# Designing a minibinder for a bacterial DNA methyltransferase

The target is a class I SAM-dependent DNA methyltransferase from Gammaproteobacteria, possibly just one domain of it. Its binding site lies toward the C-terminal end of the sequence and mixes helices, loops and a stretch of strand.

Target sequence: MTTPTDIAAFIAFWRDSSLKERSGAQGHFIALCRLPRIASPTEADPHGDWFTFKKGAKKTGGGDGWADAWRRHCFAWEYKGKHRDLNTALRQLQQYALELENPPLFIVSDLETIEIHTNFYNTVNVFHRLTLDDLTDSAQSNLLKWAFLEPDRLQPARMSSIVKPFLDNLQIFN

Starting binder, 66 residues forming two helices: SERARRLRADIEGLEVIRAQARRLLRDVRRSAGPDSREARERERQLEEFIRRVEAALRELEAQLAQ

Predicted starting complex, target first:
Amino acid sequence: MTTPTDIAAFIAFWRDSSLKERSGAQGHFIALCRLPRIASPTEADPHGDWFTFKKGAKKTGGGDGWADAWRRHCFAWEYKGKHRDLNTALRQLQQYALELENPPLFIVSDLETIEIHTNFYNTVNVFHRLTLDDLTDSAQSNLLKWAFLEPDRLQPARMSSIVKPFLDNLQIFN
Amino acid sequence: SERARRLRADIEGLEVIRAQARRLLRDVRRSAGPDSREARERERQLEEFIRRVEAALRELEAQLAQ
């Protein structure tokens, strides 16, 4: 169980941090895992089969890979620096959706803000934006917990016959 | 009522679509070179699409208010 003290410590550290994306991303991710008491990728999956950092780095010729963190059936996750556009991170994850096994969530972060974007079949995708302060609200912090443990809880309503044509048209622009 | 629940769900779905279209429009405007004809056409198409979504939202909201 995550305590208010653990959340407050996380917020204080990451609000004041001057760490750059490359230096802070794994530490940030590991710290987030500890809030809902989830084992880190190395602890949970030492062989990197279903929960790993740097998914796809070898396959992309030693570049950034497909995602900074990946959890099978849950999410692909990409970090950018605090002044960088999170839409670029989202587009990178979407570009590699097939290689990432079509995760139900695409998550992007600049170490202070976390955006959880849904990617469920036959639904209208939504996103949730969490700031550091939002983590003190249990409804908001539960979204992050479910991303790790029960991503299906974030599934939006299924499309109706009224909504579906608009979603289909929107997808032409991708 | 069931009708009201369906209308609210449709409104929510269209609101999400509008937000995503607006995000795409911002991306096109930020990343496009000033001479890109393709980017200007995509921008125009997204603006028209957003207007259609907004019209559908107004119609559904009026139905819910009945």
């Amino acid at each position: 169980m995550t305590t208010p003290t653990d959340i407050a410590a996380f917020i204080a550290f990451w609000r004041d941090s001057s760490l750059k994306e490359r230096s802070g991303a794994q530490g940030h991710f590991i710290a987030l895992c500890r809030l809902p008491r989830i084992a880190s990728p190395t602890e949970a999956d030492p062989h990197g089969d279903w929960f790993t950092f740097k998914k796809g780095a070898k396959k992309t010729g030693g570049g950034d890979g497909w995602a900074d963190a990946w959890r099978r059936h849950c999410f692909a996750w990409e970090y950018k620096g605090k002044h960088r556009d999170l839409n670029t991170a989202l587009r990178q994850l979407q570009q590699y959706a097939l290689e990432l096994e079509n995760p139900p969530l695409f998550i992007v972060s600049d170490l202070e803000t976390i955006e959880i974007h849904t990617n469920f079949y036959n639904t209208v995708n939504v996103f949730h934006r969490l700031t550091l302060d939002d983590l003190t609200d249990s409804a908001q912090s539960n979204l992050l917990k479910w991303a790790f443990l029960e991503p299906d809880r974030l599934q939006p309503a299924r499309m109706s016959s009224i909504v579906k044509p608009f979603l289909d048209n929107l997808q032409i622009f991708n | 009522s069931e009708r009201a629940r369906r209308l609210r769900a449709d409104i929510e779905g269209l609101e999400v679509i509008r937000a995503q279209a607006r995000r795409l429009l911002r991306d096109v405007r930020r990343s496009a070179g000033p001479d890109s004809r393709e980017a200007r056409e995509r921008e125009r198409q997204l603006e028209e699409f957003i207007r259609r979504v907004e019209a559908a939202l107004r119609e559904l909201e009026a139905q819910l208010a009945q």

All structures and binding effects described here come from computation, not measurement.

Initially, the binder's first helix touches target residues including V163, F166 and L170, while its second runs past I162, F166 and F173. Substitutions always refer to the binder, and each mutant is built from and compared with the best design so far.

## Mutant 1: V16G, Q45M, L60M

Binder V16 contacts target V124 and V126, while Q45 and L60 rest on target F173 and I162, respectively. What is the predicted verdict on V16G, Q45M and L60M?

Result: Detrimental, with no reliable bound pose. Glycine removes a side chain and tends to destabilize helices, but either methionine could also contribute. The starting design stays.

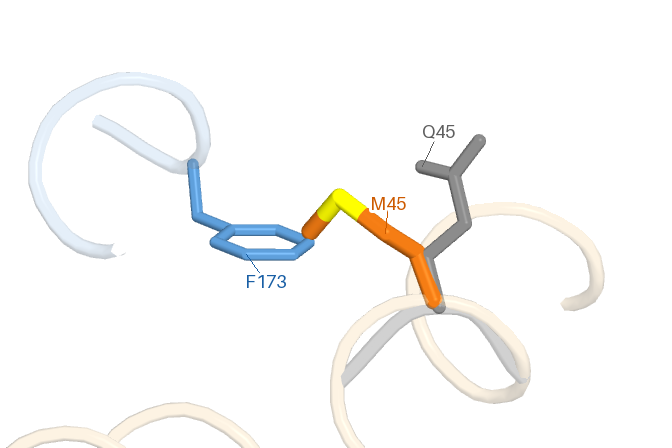
Q45M beside target F173, overlaid on the earlier pose, with the old side chain gray, the new one orange and target residues blue. Only one of the repeated predictions is pictured each time, with dashes for its possible hydrogen bonds; only those that persist from model to model count as bonds in the text.

## Mutant 2: A9R

Binder A9, in the first helix, makes no lasting target contact. A colleague expects A9R to weaken binding. Do the predictions agree?

Result: No, predicted binding is far stronger, and A9R is kept. R9 lies against target R153 despite their shared positive charge. The pose shifts: binder E12 gains a salt bridge to R153 and contact with target W146, and binder V16 reaches target A139. The benefit may come largely from this repositioning.

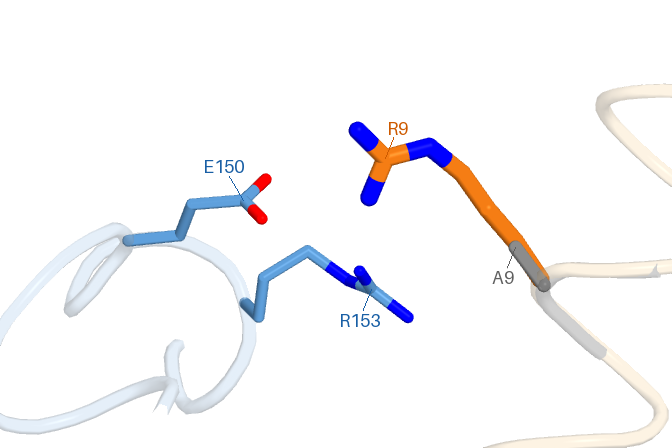
A9R near target E150 and R153, with the old binder overlaid on the new pose.

## Mutant 3: A19I, R52Y, L60V

Binder A19 touches target Q140, R52 grazes target F166 and N169, and L60 meets target I162. Assume A19I, R52Y and L60V are introduced. Is binding predicted to drop?

Result: Yes, sharply, and no convincing complex emerges. Isoleucine may crowd Q140, and both it and valine suit helices less well than the residues they replace. The mutant is dropped.

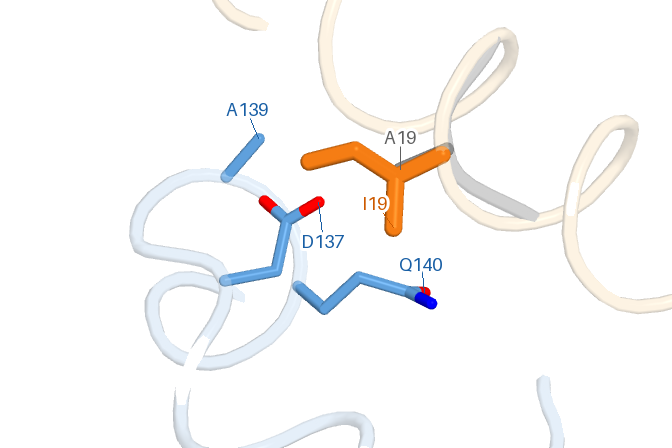
A19I near target D137, A139 and Q140, overlaid on the earlier pose.

## Mutant 4: E15D, R26K, Q45E

Binder E15 and R26 only brush target A139 and D134, respectively, while Q45 rests on target F173. What do E15D, R26K and Q45E do to predicted affinity?

Result: They lower it greatly and are discarded. E45 still touches F173, but D15 and K26 make no stable contact. The pose moves, separating binder R9 from target R153 and binder E12 from target W146. Even conservative substitutions can apparently unsettle a distant patch.

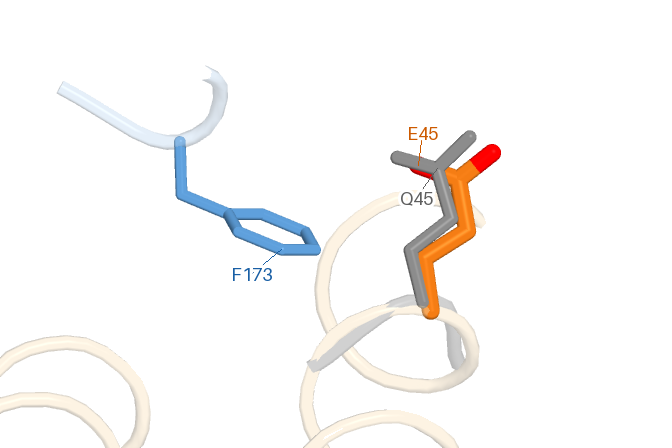
Q45E beside target F173, with the old binder overlaid on the new pose.

## Mutant 5: D10K

Binder D10 hydrogen-bonds to target S160 and touches V163. How do the predictions judge D10K?

Result: Strongly detrimental, leaving no dependable pose, so D10 stays. Lysine is longer, oppositely charged and unable to accept a hydrogen bond, which suggests that the short acidic side chain helps position the first helix.

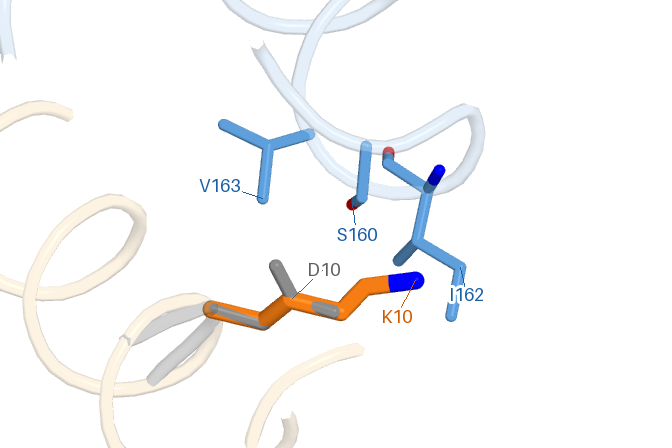
D10K near target S160, I162 and V163, overlaid on the earlier pose.

## Mutant 6: A19N, Q45N, L46I

Binder A19 contacts target Q140, while Q45 and L46 both meet target F173. Is a colleague right to expect poorer binding from A19N, Q45N and L46I?

Result: Yes, predicted binding is far poorer, and the pose is uncertain. Asparagine is a weak helix former, and reshaping the side chains around F173 may loosen the fit there. None is kept.

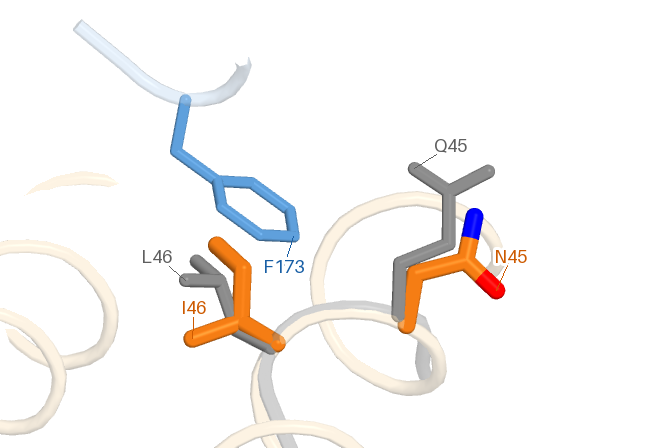
Q45N and L46I beside target F173, overlaid on the earlier pose.

## Mutant 7: R9N, I17V, L24F

Binder R9 touches target R153, I17 sits against target F166, L167 and L170, and L24 meets target F173. With R9N, I17V and L24F, is binding predicted to fall?

Result: Yes, so the mutant is set aside. N9 hydrogen-bonds to R153, V17 keeps the same partners, and F24 reaches target L170, F173 and N174. These contacts do not explain the decline, although valine may fill its hydrophobic space less completely.

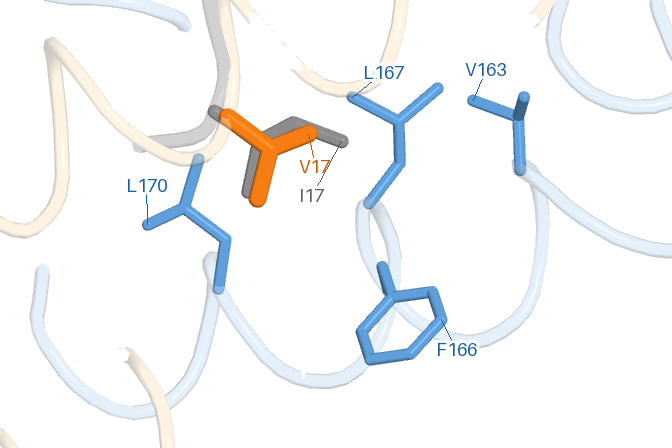
I17V among target V163, F166, L167 and L170.

## Mutant 8: G13Y, R23N, L24Y

Binder G13 scarcely reaches target V163, and L24 touches target F173. Binder R23 forms a salt bridge with target D134 and hydrogen-bonds to the backbone of target R129, close to its positive charge. How do G13Y, R23N and L24Y affect predicted affinity?

Result: They raise it, and all are carried forward. Y13 nestles among target H128, W146, L154, M159, V163 and L167, hydrogen-bonding to H128. N23 hydrogen-bonds to D134, and Y24 lies against target L170, F173 and N174, hydrogen-bonding to N174. Filling a largely hydrophobic pocket and easing charge repulsion are plausible benefits, but their shares cannot be separated.

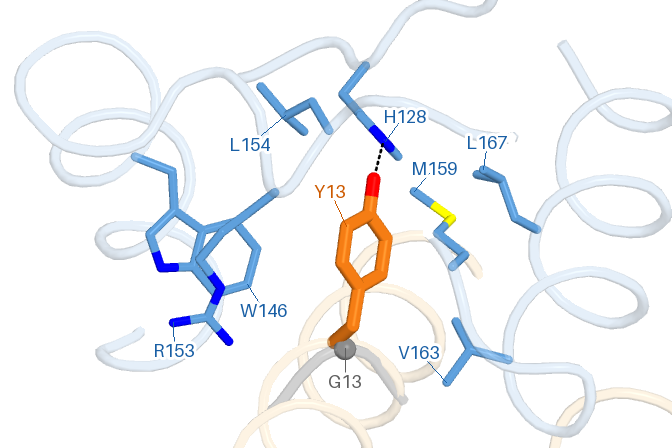
G13Y among target H128, W146, R153, L154, M159, V163 and L167.

## Mutant 9: L46F

Binder L46, in the second helix, rests against target F173. What is the computed verdict on L46F?

Result: Detrimental, so leucine stays. F46 touches target I172 as well as F173, but binder I17 loses target F166 and L167, and binder Q20 loses its hydrogen bond to target Q140. The larger ring seems to gain local contact at the first helix's expense.

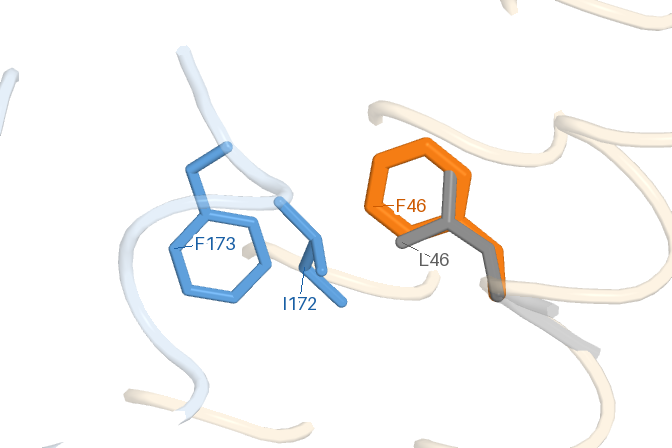
L46F beside target I172 and F173.

## Mutant 10: L14F, E15V, N23Q

Binder L14 contacts target V163 and F166, E15 skims target A139, and N23 hydrogen-bonds to target D134. A colleague suspects that L14F, E15V and N23Q weaken binding. Does the modelling agree?

Result: Yes, predicted binding is much weaker, and the mutant is dropped. In a shifted pose, F14 trades F166 for target M159, V15 stays peripheral, and Q23 loses the hydrogen bond. Binder Y13 also parts from target W146, suggesting a less well seated first helix.

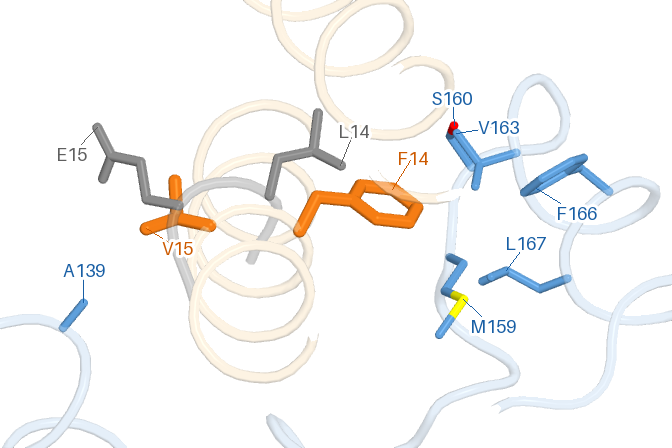
L14F and E15V near target A139, M159, V163 and F166.

## Mutant 11: L14F, N23S, Y24S

Binder L14 touches target V163 and F166, N23 hydrogen-bonds to target D134, and Y24 engages target L170, F173 and N174. Suppose L14F, N23S and Y24S are made. Does predicted binding drop?

Result: Yes, and none is retained. F14 keeps its partners and adds target I162, but the serines barely reach the target, and binder I17 loses F166 and L167. Serine is probably too short to replace the hydrogen bonds or the tyrosine's surface.

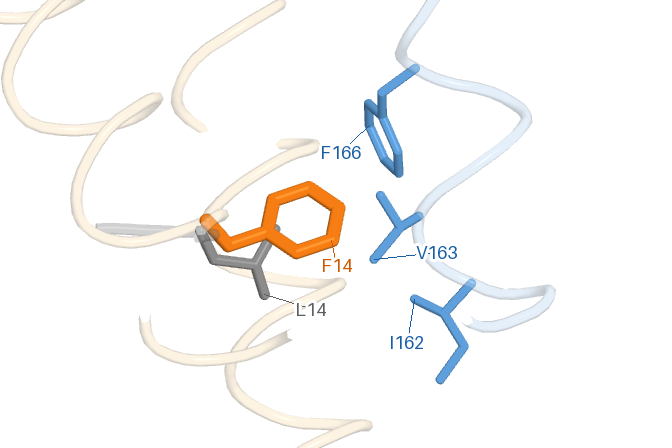
L14F beside target I162, V163 and F166.

## Mutant 12: L14Y, I17H, Q20R

Binder L14 and I17 together cover target V163, F166, L167 and L170. Binder Q20 touches L170 and hydrogen-bonds to target Q140 and the R129 backbone. What happens to predicted affinity with L14Y, I17H and Q20R?

Result: It falls steeply, with no credible pose, and the mutant is discarded. Polar groups probably suit this hydrophobic surface poorly, and arginine may not reproduce glutamine's hydrogen bonds.

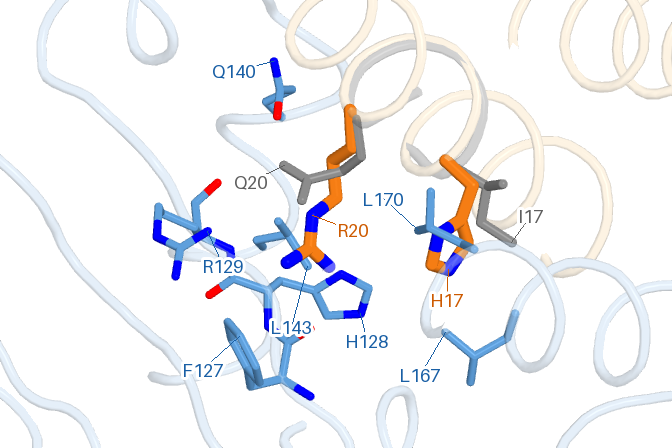
Q20R and I17H near target R129, Q140, L167 and L170, overlaid on the earlier pose.

## Mutant 13: R52W

Binder R52, in the second helix, leans on target F166. What verdict do the predictions give R52W?

Result: About neutral, so R52 stays. W52 keeps F166 and adds target N169. The position likely sits at the interface's rim, where extra aromatic surface earns little.

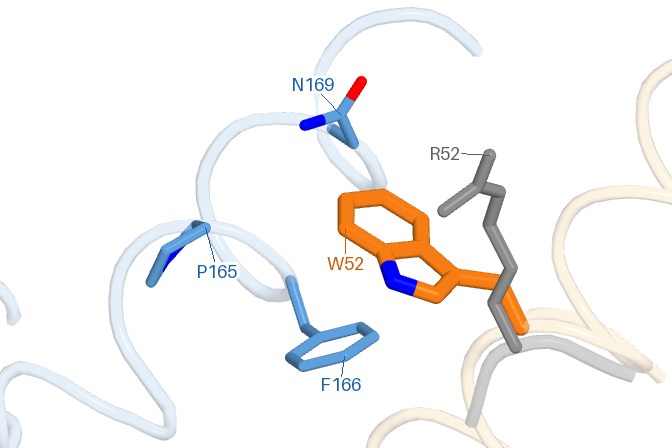
R52W near target P165, F166 and N169.

## Mutant 14: R42V, Q45W, R52Y

Binder R42 and Q45 flank target F173, with R42 hydrogen-bonding to its backbone, and R52 touches target F166. Would a colleague be right to expect weaker binding with R42V, Q45W and R52Y?

Result: Yes, far weaker in the predictions, and none is kept. V42 still touches F173, W45 adds target N169, and Y52 only grazes F166. The backbone hydrogen bond disappears, as does binder Y24's packing against target N174, and added bulk apparently cannot compensate.

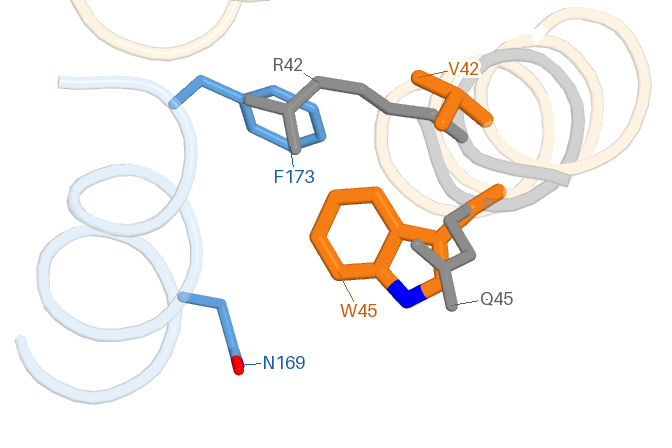
Q45W and R42V near target N169 and F173.

## Mutant 15: A21Y, A32P, F49S

Binder A21 hardly touches target L170, and A32, in the connecting loop, has no regular target contact. Binder F49 lies against target F166, N169, L170 and F173. If A21Y, A32P and F49S are introduced, is binding predicted to drop?

Result: No, it is predicted to rise, and all are carried forward. Y21 covers N169, L170 and F173 and hydrogen-bonds to N169 and the F166 backbone. S49 also hydrogen-bonds to N169, and binder Y24 gains a hydrogen bond to target R129. P32 stays off the interface.

Shrinking position 49 plausibly makes room for a ring from the other helix, one that also offers a hydroxyl. No substitution here is tested alone, so that partnership is an inference.

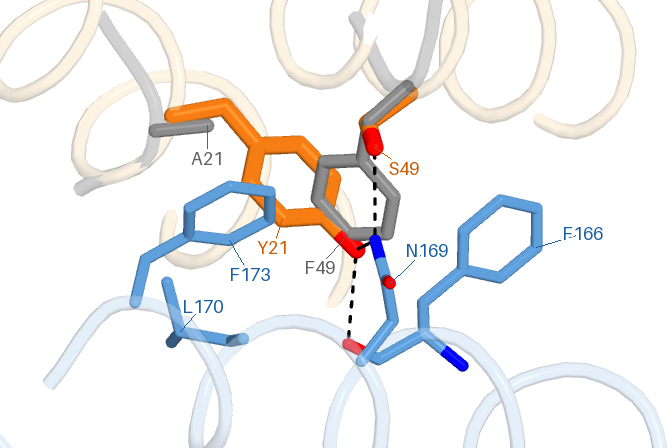
F49S and A21Y beside target F166, N169, L170 and F173.

## Mutant 16: Y13V, Y24D, R52L

Binder Y13 fills the pocket by target H128 and W146, Y24 engages target R129, L170, F173 and N174, and R52 touches target F166. What do Y13V, Y24D and R52L do to computed affinity?

Result: They reduce it greatly, and no trustworthy pose remains. Valine probably underfills the pocket, while aspartate brings charge beside hydrophobic L170 and F173. The mutant is dropped.

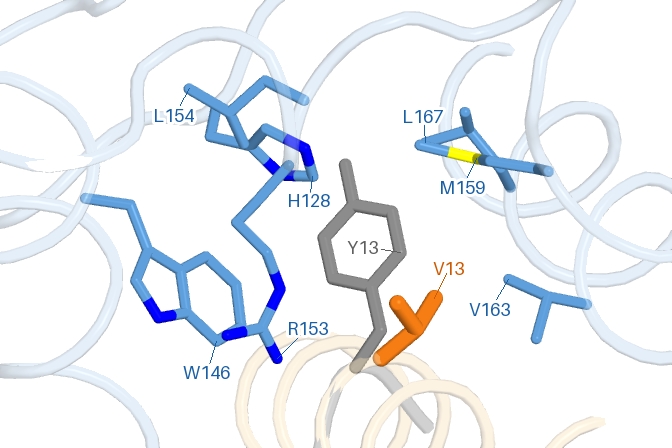
Y13V among target H128, W146, L154, M159 and V163, overlaid on the earlier pose.

## Mutant 17: E15R, Y24S, L46F

Binder E15 brushes target A139, Y24 hydrogen-bonds to target R129, N174 and the F173 backbone, and L46 contacts F173. What is the predicted verdict on E15R, Y24S and L46F?

Result: Detrimental, so none is retained. R15 stays marginal, S24 loses steady contact, and F46 still meets F173. Binder I17 also leaves target L170. Losing the tyrosine probably matters, though L46F is already predicted to hurt alone in mutant 9.

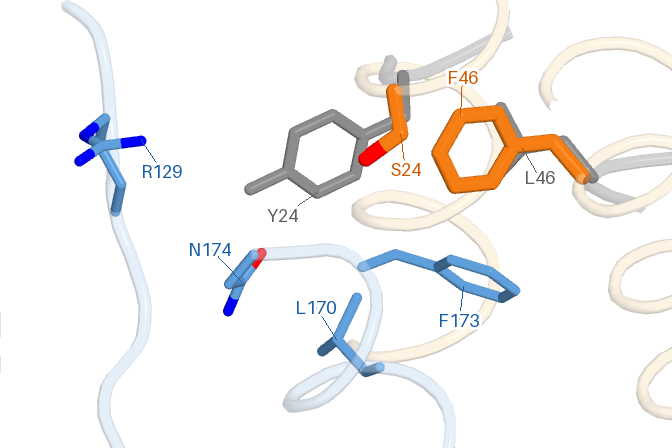
Y24S and L46F near target R129, L170, F173 and N174.

## Mutant 18: E12N, E15R, S49A

Binder E12 touches target W146 and forms a salt bridge with R153, E15 skims target A139, and S49 hydrogen-bonds to target N169. A colleague expects E12N, E15R and S49A to weaken binding. Do the predictions concur?

Result: Yes, by a wide margin, with no well-defined pose, and the mutant is discarded. Asparagine cannot form the salt bridge, alanine lacks the hydroxyl, and the added positive charge may repel R153.

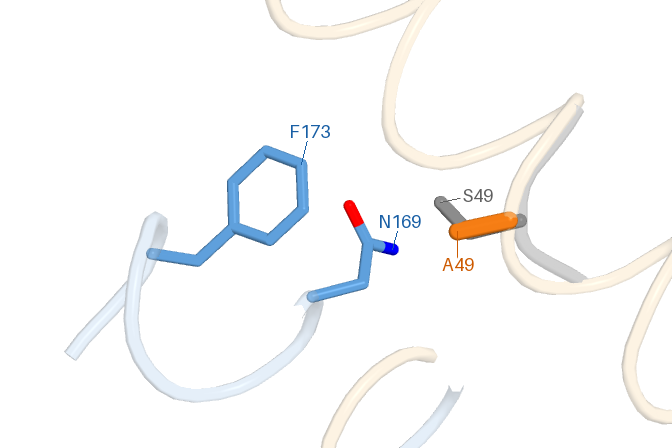
S49A near target N169 and F173, overlaid on the earlier pose.

## The best design overall

Mutant 15 comes out on top, carrying A9R, G13Y, A21Y, R23N, L24Y, A32P and F49S. It is predicted to bind far better than the starting design, and its interface is modelled with confidence.

Final sequence: SERARRLRRDIEYLEVIRAQYRNYLRDVRRSPGPDSREARERERQLEESIRRVEAALRELEAQLAQ

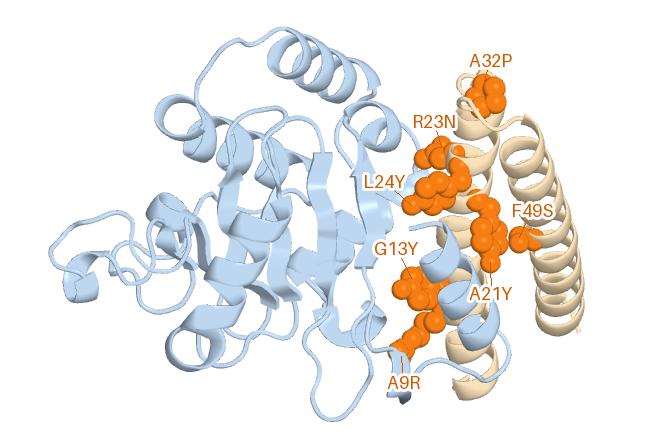
The final complex, with the target pale blue, the binder pale orange and side chains that differ from the start as orange spheres.

## What this target wants from a binder

The predictions favor a first helix with a hydrophobic center and polar contacts around it. Binder Y13 fills the pocket by target H128 and W146, while aliphatic L14 and I17 cover target V163, F166, L167 and L170. Binder Y21 and Y24 combine ring packing with hydrogen bonds around target N169, F173 and N174.

At one end, the predictions favor acidic binder D10 facing target S160, and binder R9 and E12 beside target R153. Further along, the amides of binder Q20 and N23 pair with target Q140 and D134. On the second helix, binder R42, Q45 and L46 surround target F173, and small, polar S49 appears to suit its neighbor Y21.

The clearest things to avoid are lysine at binder position 10 and phenylalanine at 46, each predicted to hurt on its own. Combined substitutions also caution against shrinking Y13 or Y24, putting polar rings at 14 and 17, or removing E12's charge. Tryptophan at 52 brings no predicted gain, so extra contact is worth weighing against what happens across the whole interface.